# Nanobody substitutions at the interface with SpoVG

Target, the bacterial septation regulator SpoVG: MEITEVRVSLRNDEKLKAFVSITLNDSFVVRGLKIIHGNSGLFVAMPSRKRPDGQHQDLAHPINDVTRKYLTEKVMHEYERELSQPQVHGHSAPERGHDGHHEF

Starting nanobody: DVQLVESGGGLVQAGGSLRLSCAASGFTLDDGYTYWGRQAPGKGREWVSGILSILGIPAYASSVKGRFTISRDNAKNTLYLQMNNLKPEDTALYYCAKYDYLKYIGGRLILLIYWGQGTQVTVSS

Structure prediction before any mutation:
């Protein structure tokens, strides 16, 4: 599996840092990923639905550690590229840290 | 105790070369996403070059592609940036940064970002 494109849409928010989509093998798009600044640090949230019991279930997710790290690094790489500022728009490079609220 | 320490900066004439080093302690550079950034006086931070742990494939900002080379020596736990054909606009505080894997919580991979204090590069015209 190859992640052939990552699109990052920055948010000017303390907790929700970005919306993310990924393209697999130039052939399949997964939308609805997010970069979240949770209480313990940053994480990439997979697209999910709320189950009848109130728990969230990921709709798409890695099933092994190698793939999970690969996806995470591809996403964070593109996030850092998007934070580079050739122009000023409603956000600046965010403070580096691991503070915020967990949304799930 | 986690630390990133940059070195190798200095004053160089335009067209010259420098090699920056980033020594890591308290964690390894062979896991997680590692990159070089820079900040010129009065400007925002700029991503310069990064390297993925899984594939080891380097990437570069368009402003430095063909002039800069990122590399990682896992045995020395050190990240390098070879800077050739330096220009006055490359003048900045250069820092290395790492997204490190803290832990798994509820199936989520939690990241912390660490960065060093930086090393000054000054390119005279």
């Amino acid at each position: 599996m190859e992640i052939t494109e990552v699109r990052v849409s920055l948010r000017n928010d303390e907790k929700l840092k970005a919306f993310v989509s990924i393209t697999l093998n130039d052939s399949f798009v997964v939308r609805g990923l997010k970069i979240i600044h949770g209480n313990s640090g940053l994480f990439v949230a997979m697209p999910s639905r709320k189950r009848p019991d109130g728990q969230h279930q990921d709709l798409a997710h890695p099933i092994n550690d190698v793939t999970r790290k690969y996806l995470t690094e591809k996403v964070m790489h593109e996030y850092e590229r998007e934070l580079s500022q050739p122009q000023v728009h409603g956000h600046s490079a965010p403070e580096r840290g691991h503070d915020g609220h967990h949304e799930f | 105790d986690v630390q990133l320490v940059e070195s190798g900066g200095g004053l160089v004439q335009a067209g010259g070369s420098l090699r920056l080093s980033c020594a890591a302690s308290g964690f390894t550079l062979d896991d997680g996403y590692t990159y070089w950034g820079r900040q010129a006086p009065g400007k925002g931070r700029e991503w310069v070059s990064g390297i993925l742990s899984i594939l080891g494939i380097p990437a570069y900002a368009s402003s430095v592609k063909g002039r800069f080379t990122i590399s990682r020596d896992n045995a020395k736990n050190t990240l390098y940036l070879q800077m050739n054909n330096l220009k006055p606009e490359d003048t900045a505080l250069y820092y290395c940064a790492k997204y490190d894997y803290l832990k798994y919580i509820g199936g989520r991979l939690i990241l912390l970002i660490y960065w060093g204090q930086g090393t000054q590069v000054t390119v005279s015209s």

Numbering is sequential along each chain and follows no antibody scheme. The site on SpoVG combines a helical face from Asp65 to Ser84, rich in charged side chains, with a hydrophobic strand that includes Leu42, Phe43 and Val44. The nanobody's CDR1 and CDR2 loops meet the helical face, while CDR3 spans both helix and strand.

All structures and outcomes here are computed, not measured in an assay. Each variant is made from, and compared with, the incumbent, meaning the best design so far.

## Isoleucine 105 to histidine and leucine 111 to isoleucine

In CDR3, Ile105 grazes target Ser40, while Leu111 forms a backbone hydrogen bond with target Leu42 and rests against Leu42, Thr72 and Met76. With both substitutions, binding is expected to decrease sharply. No reliable pose emerges. Branching near the backbone at 111 may disturb strand pairing, but either substitution could be responsible.

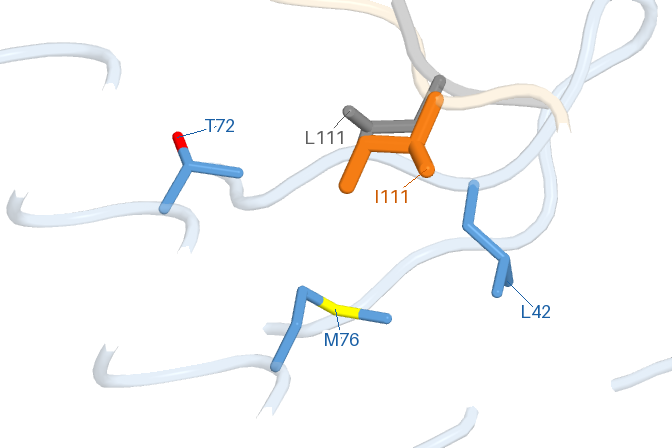
Leucine 111 to isoleucine, with the old side chain gray, the new one orange, and target Leu42, Thr72 and Met76 blue. Only one of the repeated predictions is pictured each time, with dashes for its possible hydrogen bonds; the text goes by what most predictions agree on, which may be fewer bonds.

## Tyrosine 104 to arginine

Tyr104 in CDR3 lies against target Arg68. The predicted verdict on arginine is favorable, and this variant becomes the incumbent. Arg104 forms a salt bridge with target Asp65, and the backbone of binder Gly107 gains a hydrogen bond to Arg68. These gains plausibly outweigh repulsion between the two arginines.

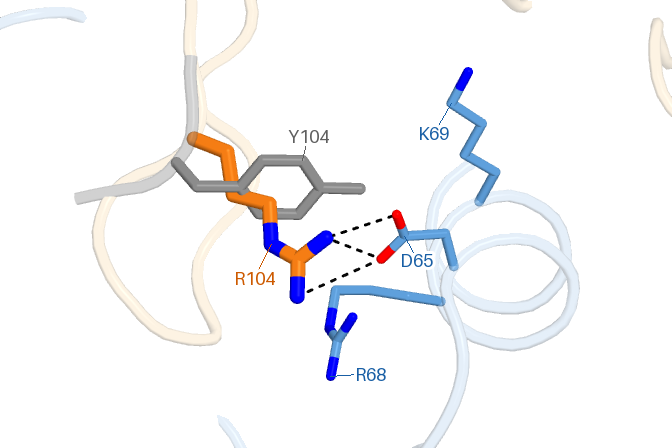
Tyrosine 104 to arginine, with target Asp65, Arg68 and Lys69.

## Tyrosine 33 to histidine

Tyr33 in CDR1 contacts target Glu73 and His77, hydrogen bonding to the latter. With histidine in place, the target is predicted to be engaged far less well. The complex cannot be modelled confidently; the smaller ring may fail to span both helix residues.

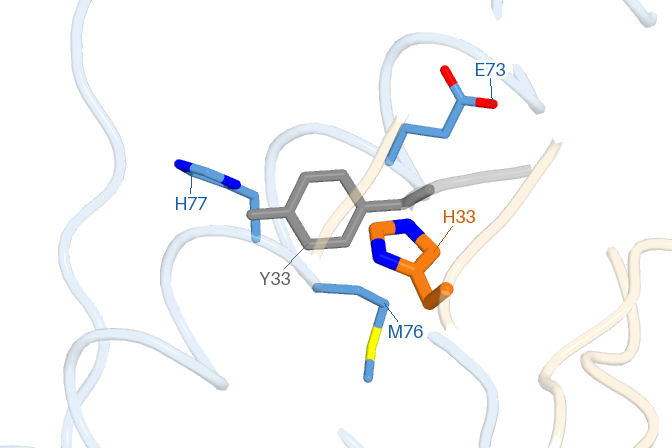
Tyrosine 33 to histidine, with target Glu73, Met76 and His77.

## Glycine 32 to proline and tyrosine 35 to phenylalanine

In CDR1, the Gly32 backbone hydrogen bonds to target Glu73, and Tyr35 both contacts and hydrogen bonds to target Glu80. In brief, the prediction for this pair is much worse. The pose shifts, both bonds disappear, and binder Asp31 loses its salt bridge to target Lys69, although Phe35 still meets Glu80. Proline lacks an amide hydrogen and phenylalanine a hydroxyl, so either missing donor could matter.

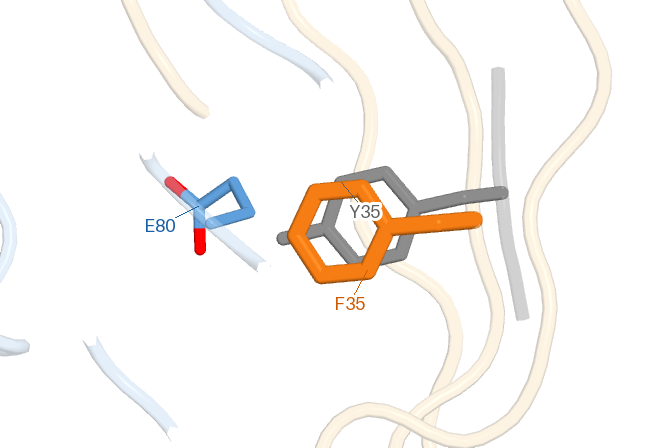
Tyrosine 35 to phenylalanine, with target Glu80.

## Tyrosine 99 to leucine

Tyr99 in CDR3 sits against target Met76 and Glu80 and hydrogen bonds to Glu80. The predicted outcome is a large loss of affinity. No dependable pose results, perhaps because leucine offers neither the ring's reach nor its hydroxyl.

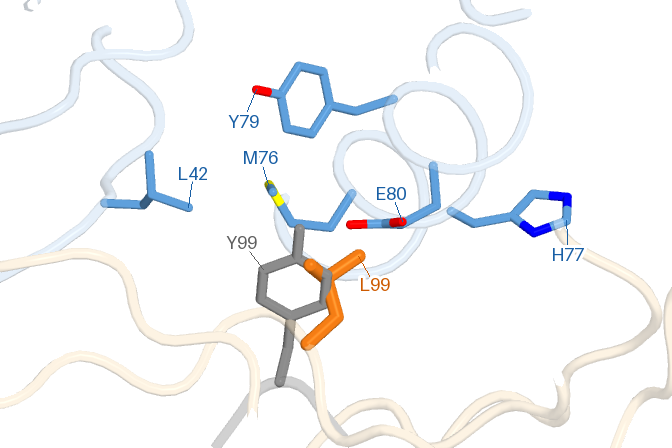
Tyrosine 99 to leucine, overlaid on the earlier pose, with target Leu42, Met76 and Glu80.

## Alanine 59 to threonine and leucine 109 to isoleucine

Ala59 in CDR2 brushes target His77, and Leu109 in CDR3 lies along target Arg68 and Lys69. Binding of this variant is expected to decrease relative to the incumbent. Thr59 now packs against His77 and Ile109 keeps both partners, so the contacts do not explain the decline.

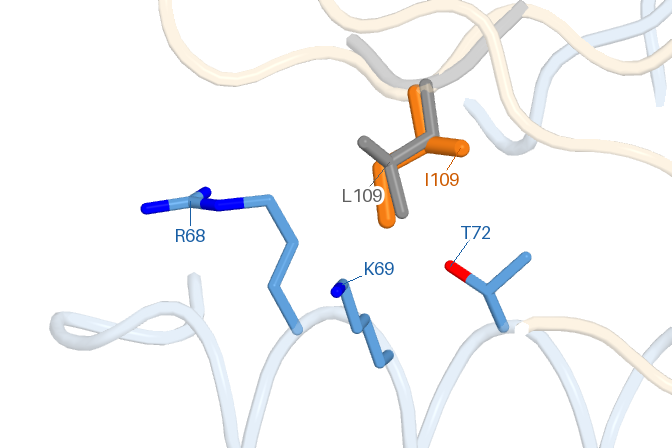
Leucine 109 to isoleucine, with target Arg68, Lys69 and Thr72.

## Leucine 52 to tryptophan and leucine 109 to lysine

Leu52 in CDR2 rests on target Glu73 and Lys74, and binder Leu109 on target Arg68 and Lys69. The computed verdict is strongly unfavorable, and the binder's placement becomes uncertain. Tryptophan may crowd the helix, or lysine may be repelled by its basic neighbours.

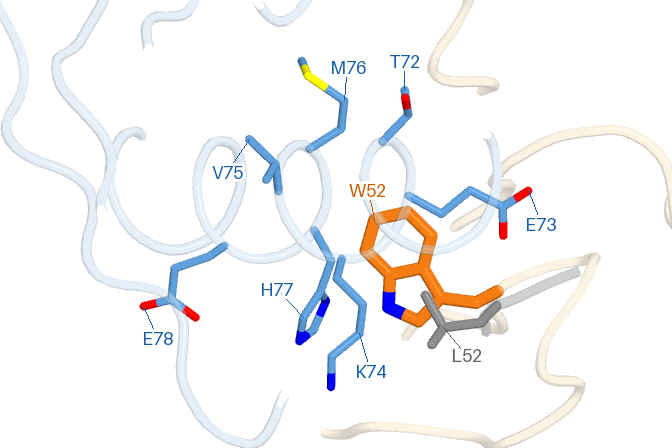
Leucine 52 to tryptophan, overlaid on the earlier pose, with target Glu73, Lys74 and His77.

## Leucine 111 to tyrosine

Binder Leu111 bridges target Leu42 on the strand and Thr72 and Met76 on the helix. With tyrosine in place, modelled engagement is far poorer than the incumbent's. No trustworthy pose is found, suggesting that this largely hydrophobic junction cannot accommodate a bulky, polar-tipped ring.

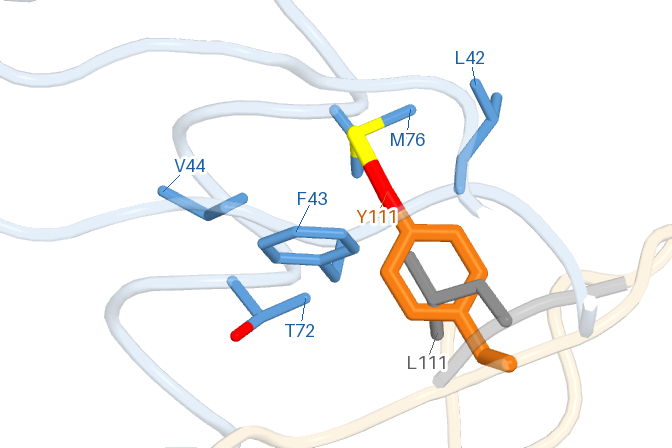
Leucine 111 to tyrosine, with target Leu42, Thr72 and Met76.

## Leucine 52 to aspartate and isoleucine 110 to asparagine

Binder Leu52 contacts target Glu73 and Lys74, while Ile110 in CDR3 covers target Ser40, Gly41 and Phe43. Put briefly, the prediction is far worse. The pose is unresolved. Aspartate could repel Glu73, and asparagine could weaken hydrophobic contact with Phe43, but their effects cannot be separated.

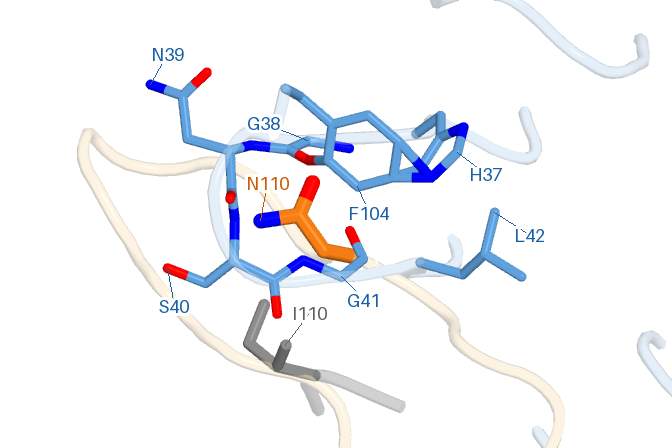
Isoleucine 110 to asparagine, overlaid on the earlier pose, with target Ser40, Gly41 and Leu42.

## Arginine 104 to lysine

Binder Arg104 pairs with target Asp65, close to target Arg68. The predicted outcome for lysine is a loss of affinity. Lys104 retains both the salt bridge and the nearby like charge, so these contacts leave the loss unexplained. Arginine's broader, flat guanidinium group may fit better.

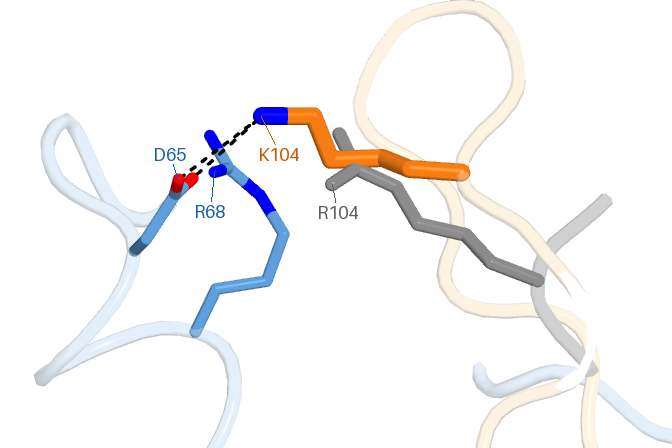
Arginine 104 to lysine, with target Asp65 and Arg68.

## Tyrosine 99 to valine

Binder Tyr99 covers target Met76 and hydrogen bonds to target Glu80. Once valine replaces it, binding is expected to fall steeply. As with leucine, no reliable complex is obtained, consistent with a need for a longer side chain that can bond to Glu80.

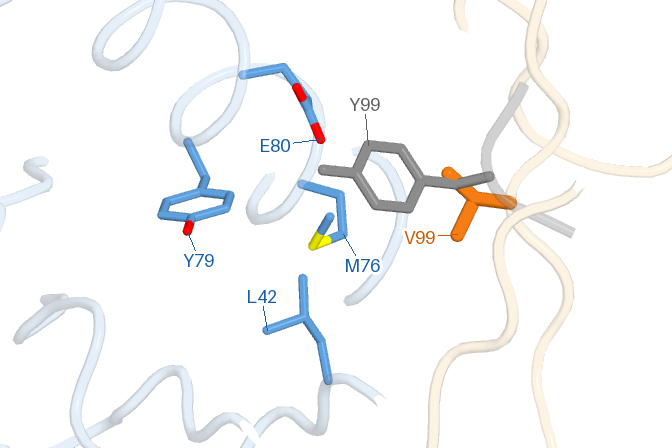
Tyrosine 99 to valine, with target Leu42, Met76, Tyr79 and Glu80.

## Tyrosine 101 to valine and leucine 109 to valine

In CDR3, Tyr101 leans on target Lys69 and hydrogen bonds to target Glu73, while Leu109 contacts target Arg68 and Lys69. The predicted verdict is unfavorable. Val101 makes no stable contact and Val109 keeps only Arg68, so one or both valines are probably too short.

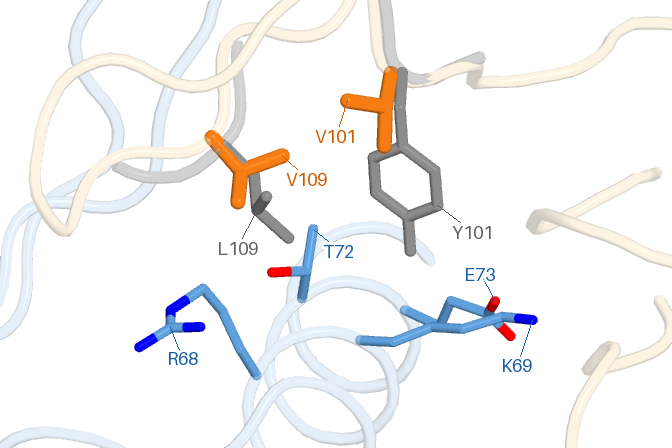
Tyrosine 101 to valine and leucine 109 to valine, with target Arg68, Lys69, Thr72 and Glu73.

## Leucine 112 to lysine

Leu112 in CDR3 only skims target Ser40 and Gly41. With lysine in place, the target is predicted to be engaged better, and Lys112 joins Arg104 in the incumbent. The lysine has no persistent partner, so contacts do not account for the gain. A charged residue may simply suit this peripheral position.

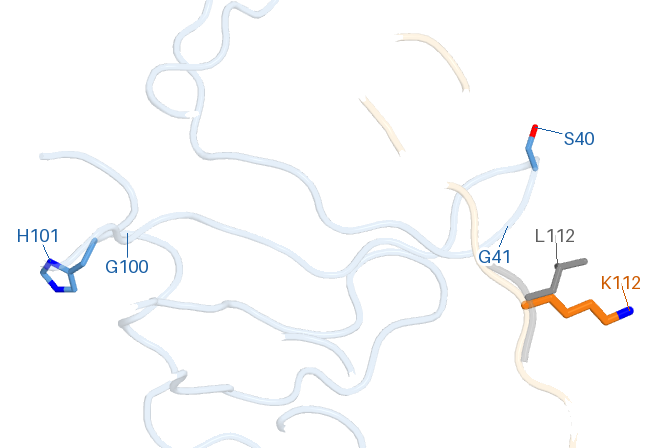
Leucine 112 to lysine, with target Ser40, Gly41, Gly100 and His101.

## Tyrosine 33 to phenylalanine

Binder Tyr33 lies across target Glu73 and His77 and hydrogen bonds to His77. In short, phenylalanine is predicted to be much worse. It still meets His77 but loses the hydrogen bond and the Glu73 packing. New contacts from binder Leu52 to His77 and binder Ile54 to Glu73 do not compensate. Together with the histidine result, this suggests that both tyrosine's length and its hydroxyl matter.

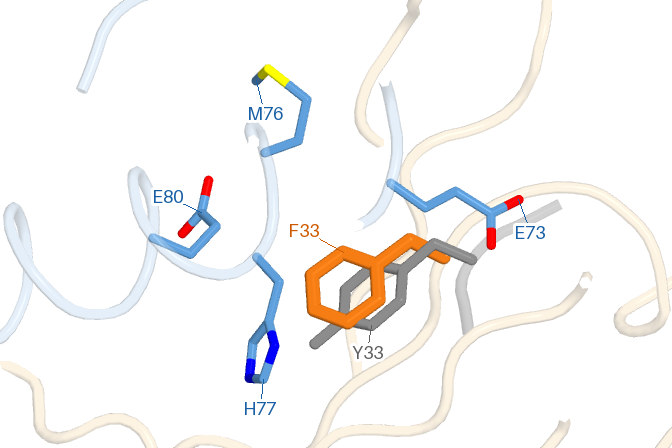
Tyrosine 33 to phenylalanine, with target Glu73, Met76, His77 and Glu80.

## Lysine 103 to glycine and isoleucine 113 to leucine

These CDR3 residues make only glancing contact, Lys103 with target Ser40 and Ile113 with target Glu80. The predicted outcome is a gain of affinity, and both substitutions are carried forward. Neither new residue holds a steady contact, but packing appears between binder Trp47, Tyr99 and Tyr101 and target Glu80, Leu42 and Arg68, respectively. Meanwhile, binder Ile54 leaves target Lys69, and Tyr101 loses its bond to target Glu73. The benefit is probably indirect, perhaps a resettling of the loop, and cannot be assigned to either substitution.

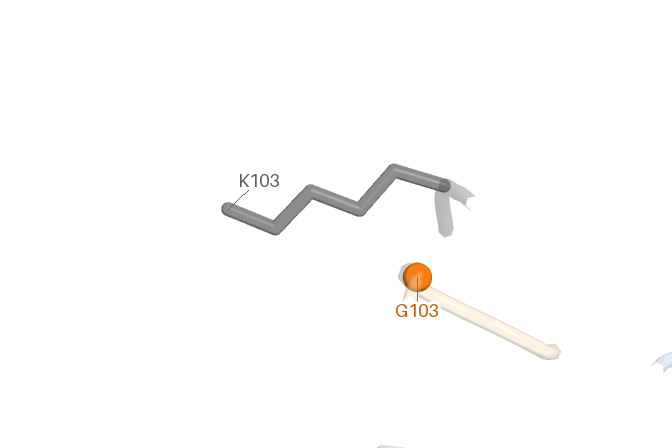
Lysine 103 to glycine, with the old binder overlaid on the new pose and no target residue near enough to draw.

## Aspartate 31 to serine and tyrosine 99 to histidine

Asp31 in CDR1 forms a salt bridge with target Lys69; binder Tyr99 contacts target Leu42, Met76 and Glu80. With both replaced, binding is expected to decrease greatly. The pose moves and the salt bridge is lost. His99 keeps Met76 and the hydrogen bond to Glu80 but no longer reaches Leu42. The lost charge pair, the reduced packing or both may be responsible.

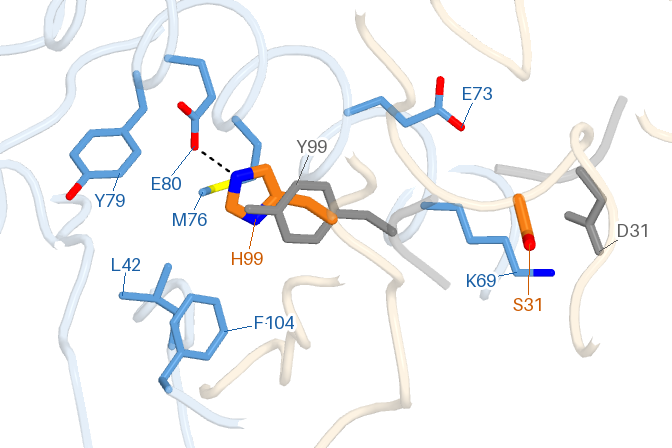
Aspartate 31 to serine and tyrosine 99 to histidine, with target Leu42, Lys69, Glu73, Met76 and Glu80.

## Glycine 106 to methionine

Gly106 in CDR3 lightly touches target Asp58. The computed verdict on methionine is strongly unfavorable. Met106 finds no lasting partner, the pose shifts, and binder Gly107 and Leu109 lose their backbone hydrogen bonds with target Met46 and Val44. Glycine probably permits a loop shape that supports this strand pairing.

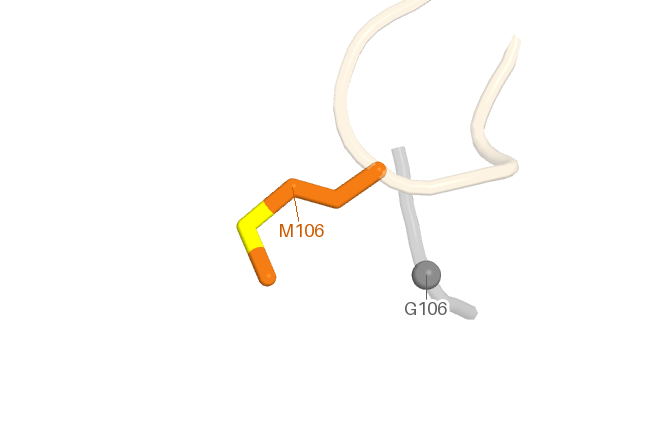
Glycine 106 to methionine, with no target residue near enough to draw.

## Serine 53 to lysine

Ser53 in CDR2 hydrogen bonds to target Glu73 through both backbone and side chain. With lysine in place, predicted engagement is worse than the incumbent's. Despite its complementary charge, Lys53 only grazes Glu73, and both bonds are lost. A short hydroxyl apparently suits this carboxylate better than a long, flexible amine.

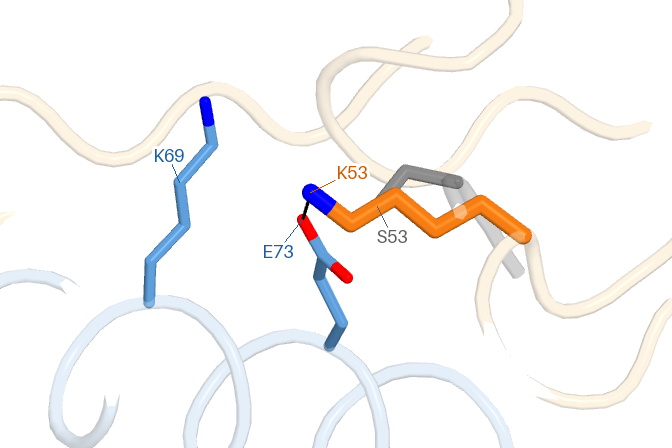
Serine 53 to lysine, with target Lys69 and Glu73.

## The resulting design

The best design carries tyrosine 104 to arginine, leucine 112 to lysine, lysine 103 to glycine and isoleucine 113 to leucine. It is predicted to bind far better than the starting nanobody, with a confidently modelled interface.

Final nanobody: DVQLVESGGGLVQAGGSLRLSCAASGFTLDDGYTYWGRQAPGKGREWVSGILSILGIPAYASSVKGRFTISRDNAKNTLYLQMNNLKPEDTALYYCAKYDYLGRIGGRLILKLYWGQGTQVTVSS

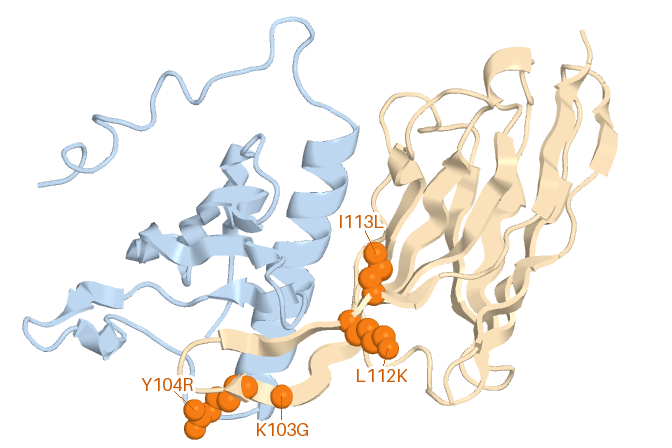
The final complex, with the target pale blue, the binder pale orange, and side chains that differ from the start as orange spheres.

## What SpoVG wants from a binder

Along the helix, the predictions favor precisely placed hydrogen bonding groups. Binder Tyr33, facing target His77, and Tyr99, facing Met76 and Glu80, have the clearest support, followed by Ser53 at target Glu73. Binder Asp31, Gly32 and Tyr35 bond to target Lys69, Glu73 and Glu80, respectively, while binder Leu52 and Tyr101 add packing, although these five are tested only in paired substitutions. Framework Trp47 also covers the helix but is untested.

Along the strand, the predictions favor backbone pairing of binder Gly107, Leu109 and Leu111 with target Met46, Val44 and Leu42. This goes with glycine at binder position 106, leucine at 111 and hydrophobic side chains at 109 and 110. Arginine is preferred at 104, although in the final model it rests against target Arg68 without the Asp65 salt bridge.

The models disfavor shortening the interface tyrosines or removing their hydroxyls, and adding bulk at binder positions 53, 106 or 111. The predicted gains come instead from the margins of the CDR3 contact surface, with the central residues left intact.